Designing a minibinder against an Acinetobacter baumannii transglycosylase SLT domain

How can a small helical protein grip a surface where oily and polar groups lie side by side? This site on the SLT domain-containing protein mixes leucine, methionine and tyrosine with amides and acids. A binder has to cover the nonpolar patches without stranding polar groups that would otherwise bond to water.

Target sequence: GIAKANNFAQIESLYGLPAGTLAALILQESGADAGARSPTGAIGLFQTTSVFRKQYGLNAKSSTEEIATAAAKDLSKHLADFGAMDKALMAYNAGAGGLRTYLKGGLSDSKRK

Starting binder, 83 residues: MEEELEKEIEKQLKLFRSLMEEASKTLSKSRFERLRRKYEKKLDAFLATEDRYSARIRLALLKAITELFMIDVIREAEEQEEE

Here is the predicted structure of the unmutated complex.
Amino acid sequence: GIAKANNFAQIESLYGLPAGTLAALILQESGADAGARSPTGAIGLFQTTSVFRKQYGLNAKSSTEEIATAAAKDLSKHLADFGAMDKALMAYNAGAGGLRTYLKGGLSDSKRK
Amino acid sequence: MEEELEKEIEKQLKLFRSLMEEASKTLSKSRFERLRRKYEKKLDAFLATEDRYSARIRLALLKAITELFMIDVIREAEEQEEE
Repeated sequence: GIAKANNFAQIESLYGLPAGTLAALILQESGADAGARSPTGAIGLFQTTSVFRKQYGLNAKSSTEEIATAAAKDLSKHLADFGAMDKALMAYNAGAGGLRTYLKGGLSDSKRK
Repeated sequence: MEEELEKEIEKQLKLFRSLMEEASKTLSKSRFERLRRKYEKKLDAFLATEDRYSARIRLALLKAITELFMIDVIREAEEQEEE
């Protein structure tokens, strides 16, 4: 599948990510739909934005493997910053600043009633 | 991969579905349907391939999806209140 075709295991090993992490990320971001596009312009399996693509040197010719490598690098930084895989996955989607705001704001399931 | 992790996954799924039900009571129909479609697509994909991932990664993914859903619900509720 997509993971084998794009060397996810090798990329995960390179960035110290558990096996299966990139597959989990594309489920979170796009439901593994390569054609996904968000209302705000995020595109593809990894839901990259123009800002993300500029940050990691990606363009229209970038392969899925190159995009996966950028996503792994980004996720690895979030994992180091937040110390837990679920929070790292959230930070990839919401941004580290957005996640910190959510956590600092005291938002809990009980407060969301 | 322990039986306890699989029980935690089941618990997390029940929590997510419960939170989605509560959101349906909080948000306008159009706002809720937009979020429901977005997150049911992710849940369907998760369920279709769940046995191919470790339980630890599946739990982390499901927790992340749940919290991202709640962030979106809160944002929609705030926008709804300002209308």

All structures here are computed, and each change in binding reflects how a prediction rates that mutant's interface, with nothing measured. Every substitution is in the binder, and each mutant is built on and compared with the baseline, the best design so far.

1. Q: What happens when I65F, L68S and I74D enter the binder's third helix together? A: Predicted affinity falls steeply, and the baseline stays. Originally I65 rests on target Q28, L68 meets target Q28, M90 and N93, and I74 grazes target Y102. The mutant cannot be placed reliably, so its contacts are unknown and no single substitution can be blamed.

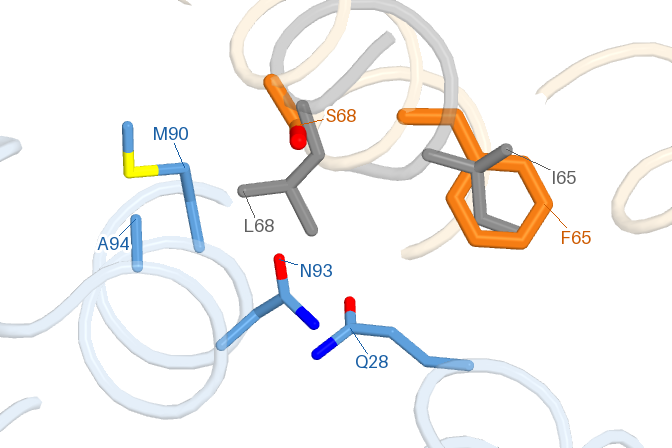
L68S and I65F near target Q28, M90 and N93, with old side chains gray, new ones orange and target residues blue. The close-ups each come from a single predicted structure, whose polar contacts are dashed; a bond that most other predictions lack is treated as absent in the text.

2. Q: What does L61V, in the third helix, do alone? A: It is predicted to diminish binding greatly and is discarded. L61 lies against target A24, L27 and Q28, whereas the valine mutant has no dependable pose. Valine is shorter and branches nearer the backbone, so it probably cannot fill the same space.

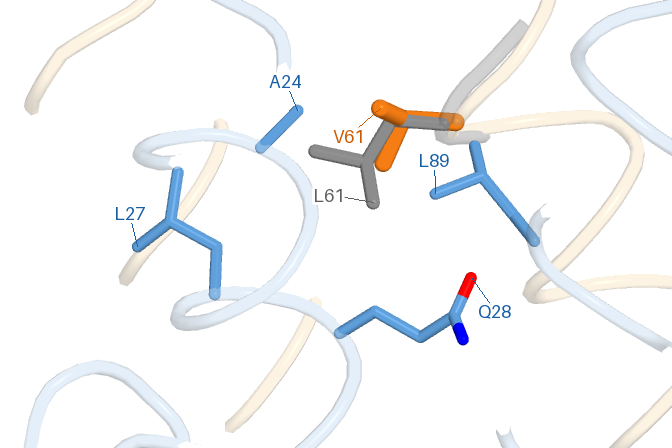
L61V with target A24, L27, Q28 and L89.

3. Q: How do Y53F in the loop and E67Y and L68W in the third helix fare? A: The mutant ranks lower and is set aside. The binder docks differently, with position 53 moving from target A23 and L27 to Y102. Position 67 gives up target M90 and its hydrogen bond to Y102, bonding to T21 instead, while W68 ends up on target M85. The larger rings may not fit the original arrangement.

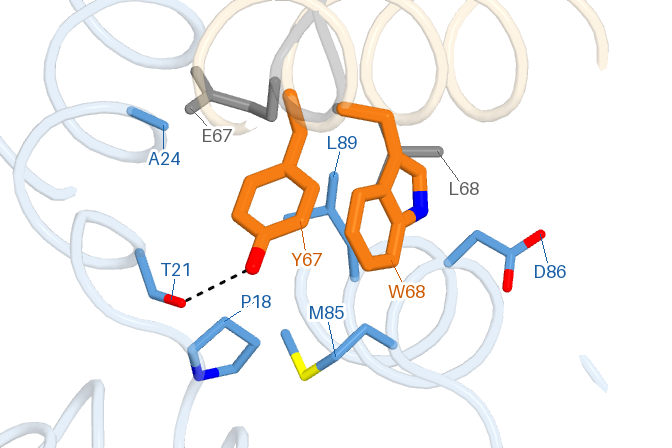
E67Y and L68W near target T21, A24, M85 and L89, with the old binder laid onto the new pose.

4. Q: What follows from K42L and F46M in the second helix, with I74G in the third? A: The predicted effect is strongly negative, leaving the baseline in place. K42 hydrogen-bonds to the backbone of target Q28 and E29, which a leucine side chain cannot do. F46 and I74 only brush target L27 and Y102, respectively. Lost bonding is a plausible cause, but there is no trustworthy pose to check.

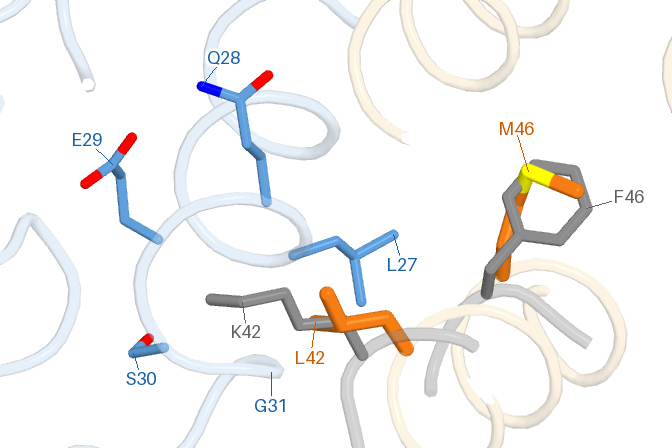
K42L and F46M beside target L27 through G31.

5. Q: What comes of I65L, a swap between isomers in the third helix? A: It is predicted to boost binding greatly and becomes the baseline. Both side chains rest on target Q28, and binder K42 even loses its bond to the target E29 backbone, so the contacts do not explain the gain. Leucine may fit more comfortably, and it generally suits helices better than isoleucine.

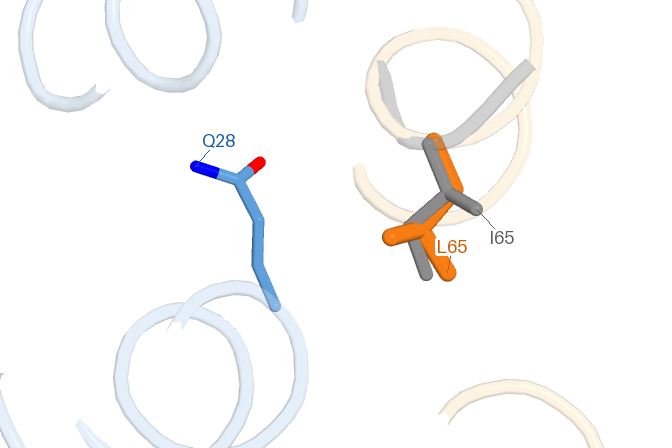
I65L beside target Q28.

6. Q: What about T49I in the second helix, with A64R and I74M in the third? A: This mutant ranks far lower and is dropped, with no reliable placement. In the baseline, T49 skims target L27 and I74 has no steady partner, but A64 sits against target D86 and L89. Arginine could in principle pair with that aspartate, yet may be too large for the gap.

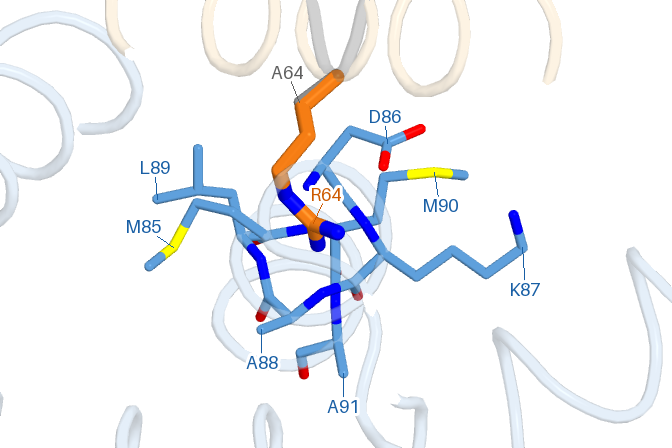
A64R near target D86 and L89, with the mutant laid onto the earlier design's pose.

7. Q: How does the design respond to L19Y in the first helix and K63R in the third? A: Predicted affinity rises, and both substitutions are carried forward. Position 19 has no lasting target contact before or after. Position 63 stays against target D86, an acid that suits either positive side chain, while binder I57 leaves target T21. These contacts do not reveal which substitution helps.

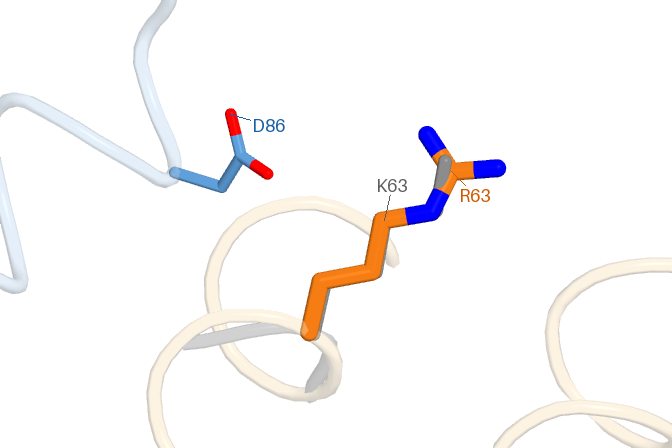
K63R beside target D86.

8. Q: What do I57L and E67G do in the third helix? A: Predicted binding is essentially unchanged, so the baseline stands. Position 57 moves from target P18 to G20 and A24, and binder Y53 also gains target A24. Glycine at 67 loses the hydrogen bond to target Y102 and most contact with it and M90. Either that bond matters little or the new contacts compensate.

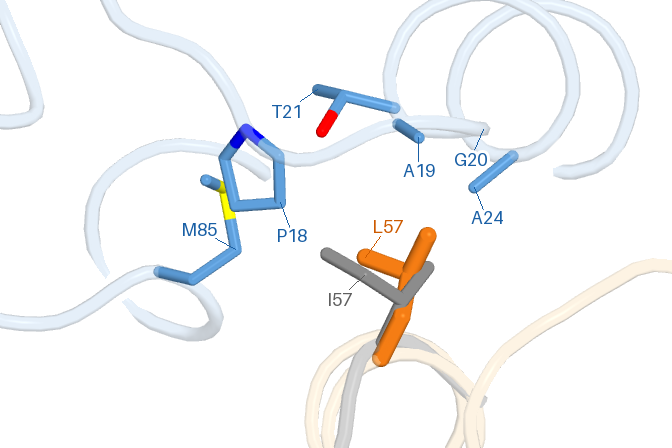
I57L near target P18, G20 and A24.

9. Q: Where do A60V and L61T, neighbors in the third helix, take the design? A: Predicted affinity drops sharply, and neither is kept. Position 60 trades target M85 and D86 for a faint touch on L89, and position 61 loses target A24. The pose shifts, breaking the salt bridge from binder K41 to target D33 and parting binder R63 from target D86. Gains elsewhere apparently cannot offset this unseating.

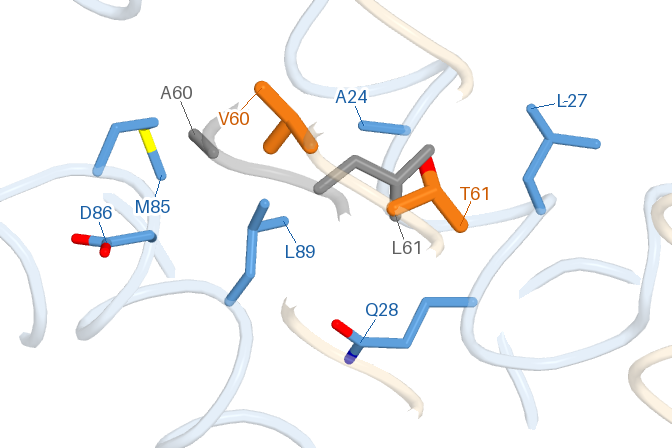
L61T and A60V near target A24, L27, Q28, M85 and D86.

10. Q: What is the result of combining I57L, L61V and E82R, all in the third helix? A: The predicted effect is negative, and the baseline holds. V61 only grazes target A24 and L89, giving up leucine's hold on L27 and Q28. Position 57 moves from target P18 to G20, and position 82 has no steady partner. Valine is the likely liability, given mutant 2.

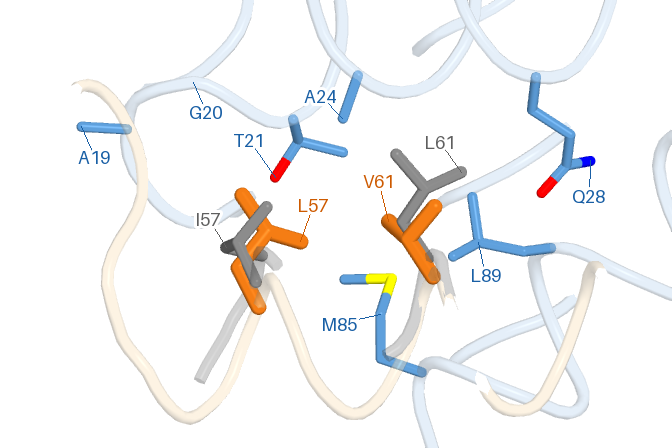
I57L and L61V near target G20, A24, Q28 and L89.

11. Q: How does K42R in the second helix perform alongside A60L and E81A in the third? A: The mutant ranks much lower and is not adopted. R42 adds a backbone bond to target E29 and contact with S30, L60 adds target L89, and position 81 stays uninvolved. However, binder R63 and A64 both lose target D86. The bulkier L60 may prop the helix away, so added contacts need not mean a better fit.

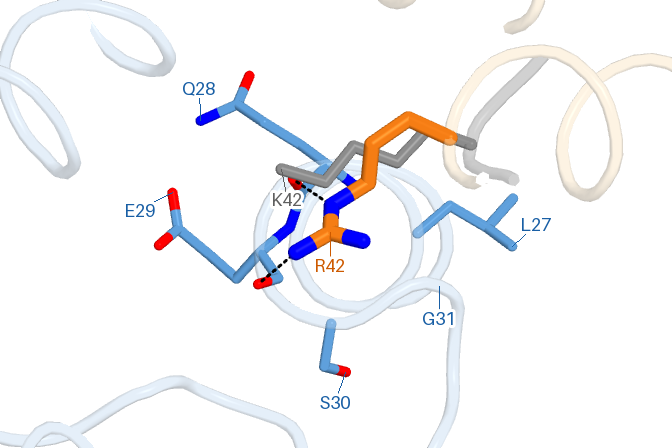
K42R beside target Q28, E29 and S30.

12. Q: What does L61T do by itself? A: It is predicted to diminish binding severely and is discarded. Where leucine nestles against target A24, L27 and Q28, threonine makes only glancing contact with A24 and L89. Like valine, it seems too short for this largely nonpolar patch.

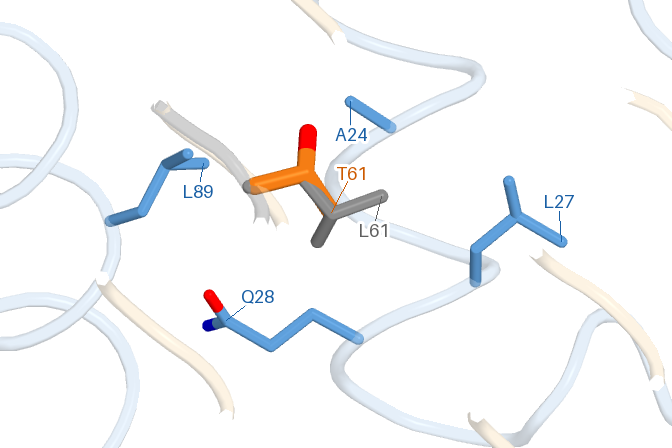
L61T with target A24, L27, Q28 and L89.

13. Q: What happens with A64L and L65F, side by side in the third helix? A: Predicted affinity plunges, so the baseline remains. A64 lies against target D86 and L89, and L65 against target Q28, but the mutant has no credible docking arrangement. Both side chains grow, making crowding a reasonable guess, although either could be responsible.

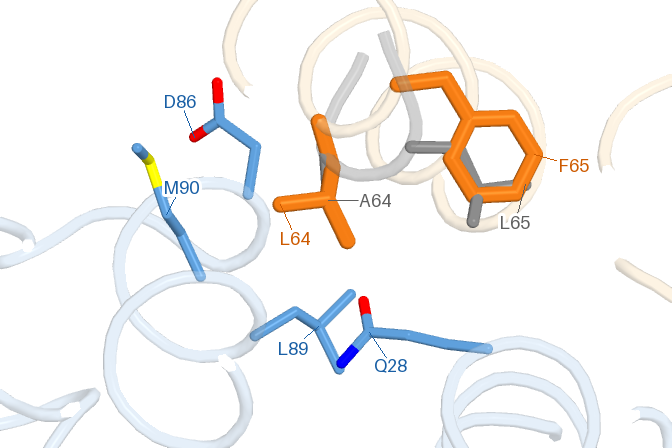
A64L and L65F near target Q28, D86 and L89.

14. Q: What is the effect of L68N in the third helix? A: The predicted effect is neutral, and the baseline keeps its leucine. Asparagine gives up target M90, stays against N93 and forms a hydrogen bond to Q28. With target amides nearby, a polar bond appears to be a fair exchange for nonpolar contact.

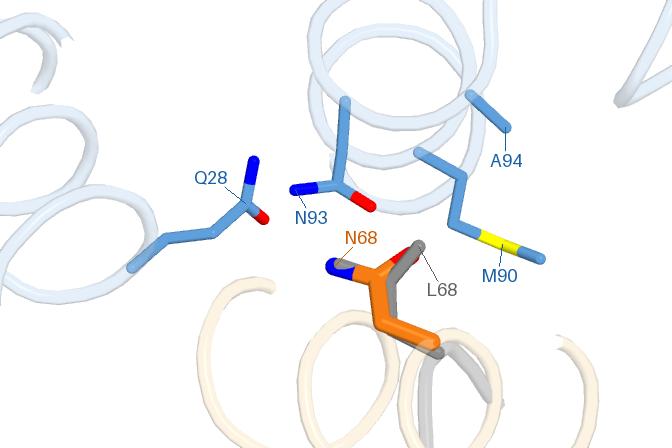
L68N with target Q28, M90 and N93.

15. Q: How does F46I in the second helix fare with I71W and E82Y in the third? A: This mutant ranks far lower and is left behind. W71 spreads beyond target Y102 to M90, A94, G98 and L99, while binder E67 loses its close packing against target Y102. Position 46 loses its light touch on target L27, and position 82 remains uninvolved. The contacts offer no clear cause for so large a loss.

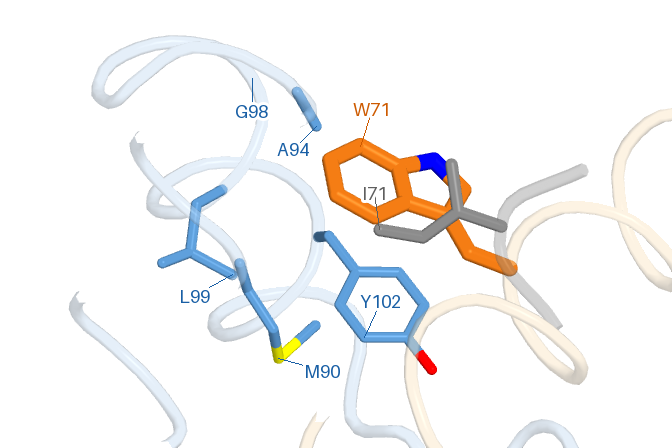
I71W with target M90, A94, G98, L99 and Y102.

16. Q: What comes of pairing F46Q in the second helix with L65F in the third? A: The predicted effect is heavily negative, and both are dropped. Q46 settles more fully onto target L27, and F65 keeps target Q28, so lost contact is not the explanation. Every mutant carrying F65 ranks far lower, which suggests the ring fits poorly, though it is never tested alone.

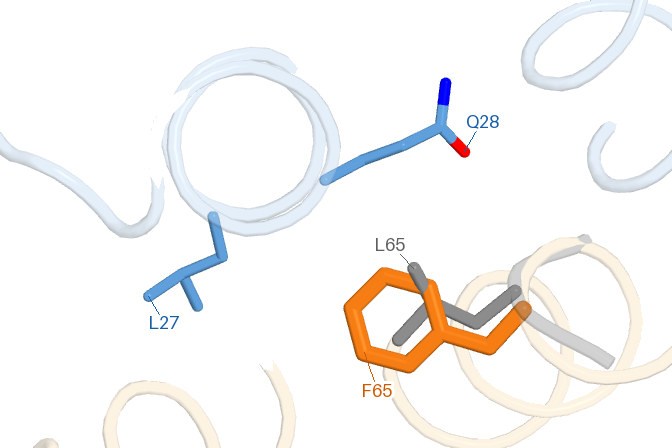
L65F beside target L27 and Q28.

17. Q: What do L61A and L65P do to the design? A: Predicted affinity falls, and the baseline is retained. A61 merely skims target A24 and L89, P65 hardly reaches target Q28, and the salt bridge from binder K41 to target D33 disappears. Proline also tends to disrupt helices. Binder Y53 gains target A24 and binder I57 gains target T21 and M85, perhaps cushioning the loss.

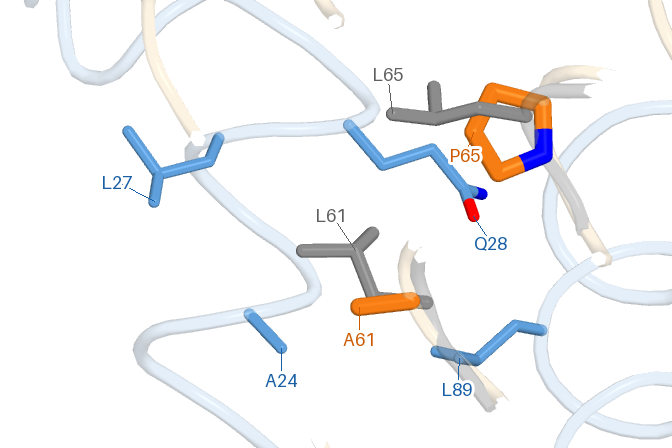
L61A and L65P with target A24, L27, Q28 and L89.

18. Q: How do Y53L in the loop and R63T and L68N in the third helix perform? A: Together they are predicted to boost binding, and they enter the baseline. Position 53 moves from target A23 to G20, T63 stays against target D86, and N68 again hydrogen-bonds to target Q28. Since L68N alone is neutral, the gain probably involves position 53 or 63, or the combination.

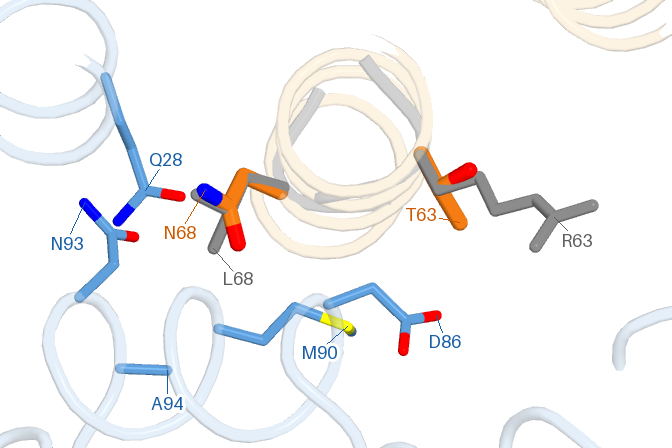
L68N and R63T with target Q28, D86, M90 and N93.

The best design overall is mutant 18, which differs from the start by L19Y, Y53L, K63T, I65L and L68N. It ranks far higher than the starting binder, and its interface is predicted with confidence.

Final sequence: MEEELEKEIEKQLKLFRSYMEEASKTLSKSRFERLRRKYEKKLDAFLATEDRLSARIRLALLTALTENFMIDVIREAEEQEEE

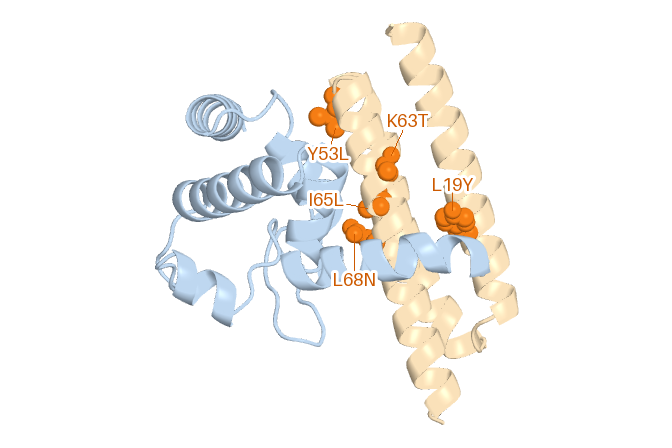
The whole final complex, with the target pale blue, the binder pale orange and side chains that differ from the start as orange spheres.

The predictions favor a binder that lays its third helix closely along this target, with leucines at 61 and 65. Binder L61 covers target A24, L27 and Q28, and every shorter replacement comes with lower predicted affinity. Binder L65, against target Q28, gives the only gain traceable to a single substitution. Alanine appears best at binder positions 60 and 64, facing target M85, D86 and L89, although larger residues there are tested only alongside other changes.

Around this core, the favored design keeps binder K41 in a salt bridge with target D33 and binder K42 bonded to the target Q28 backbone. Binder E67, M70, I71 and I74 gather around target Y102, though the hydrogen bond from E67 may be dispensable. Other binder positions are more flexible: 68 accepts leucine or asparagine, and 63 needs no positive charge despite facing target D86.

The predictions argue against shortening binder position 61 and, less directly, against adding bulk at 60, 64 or 65. They favor a close fit of modest side chains over simply touching more of the target.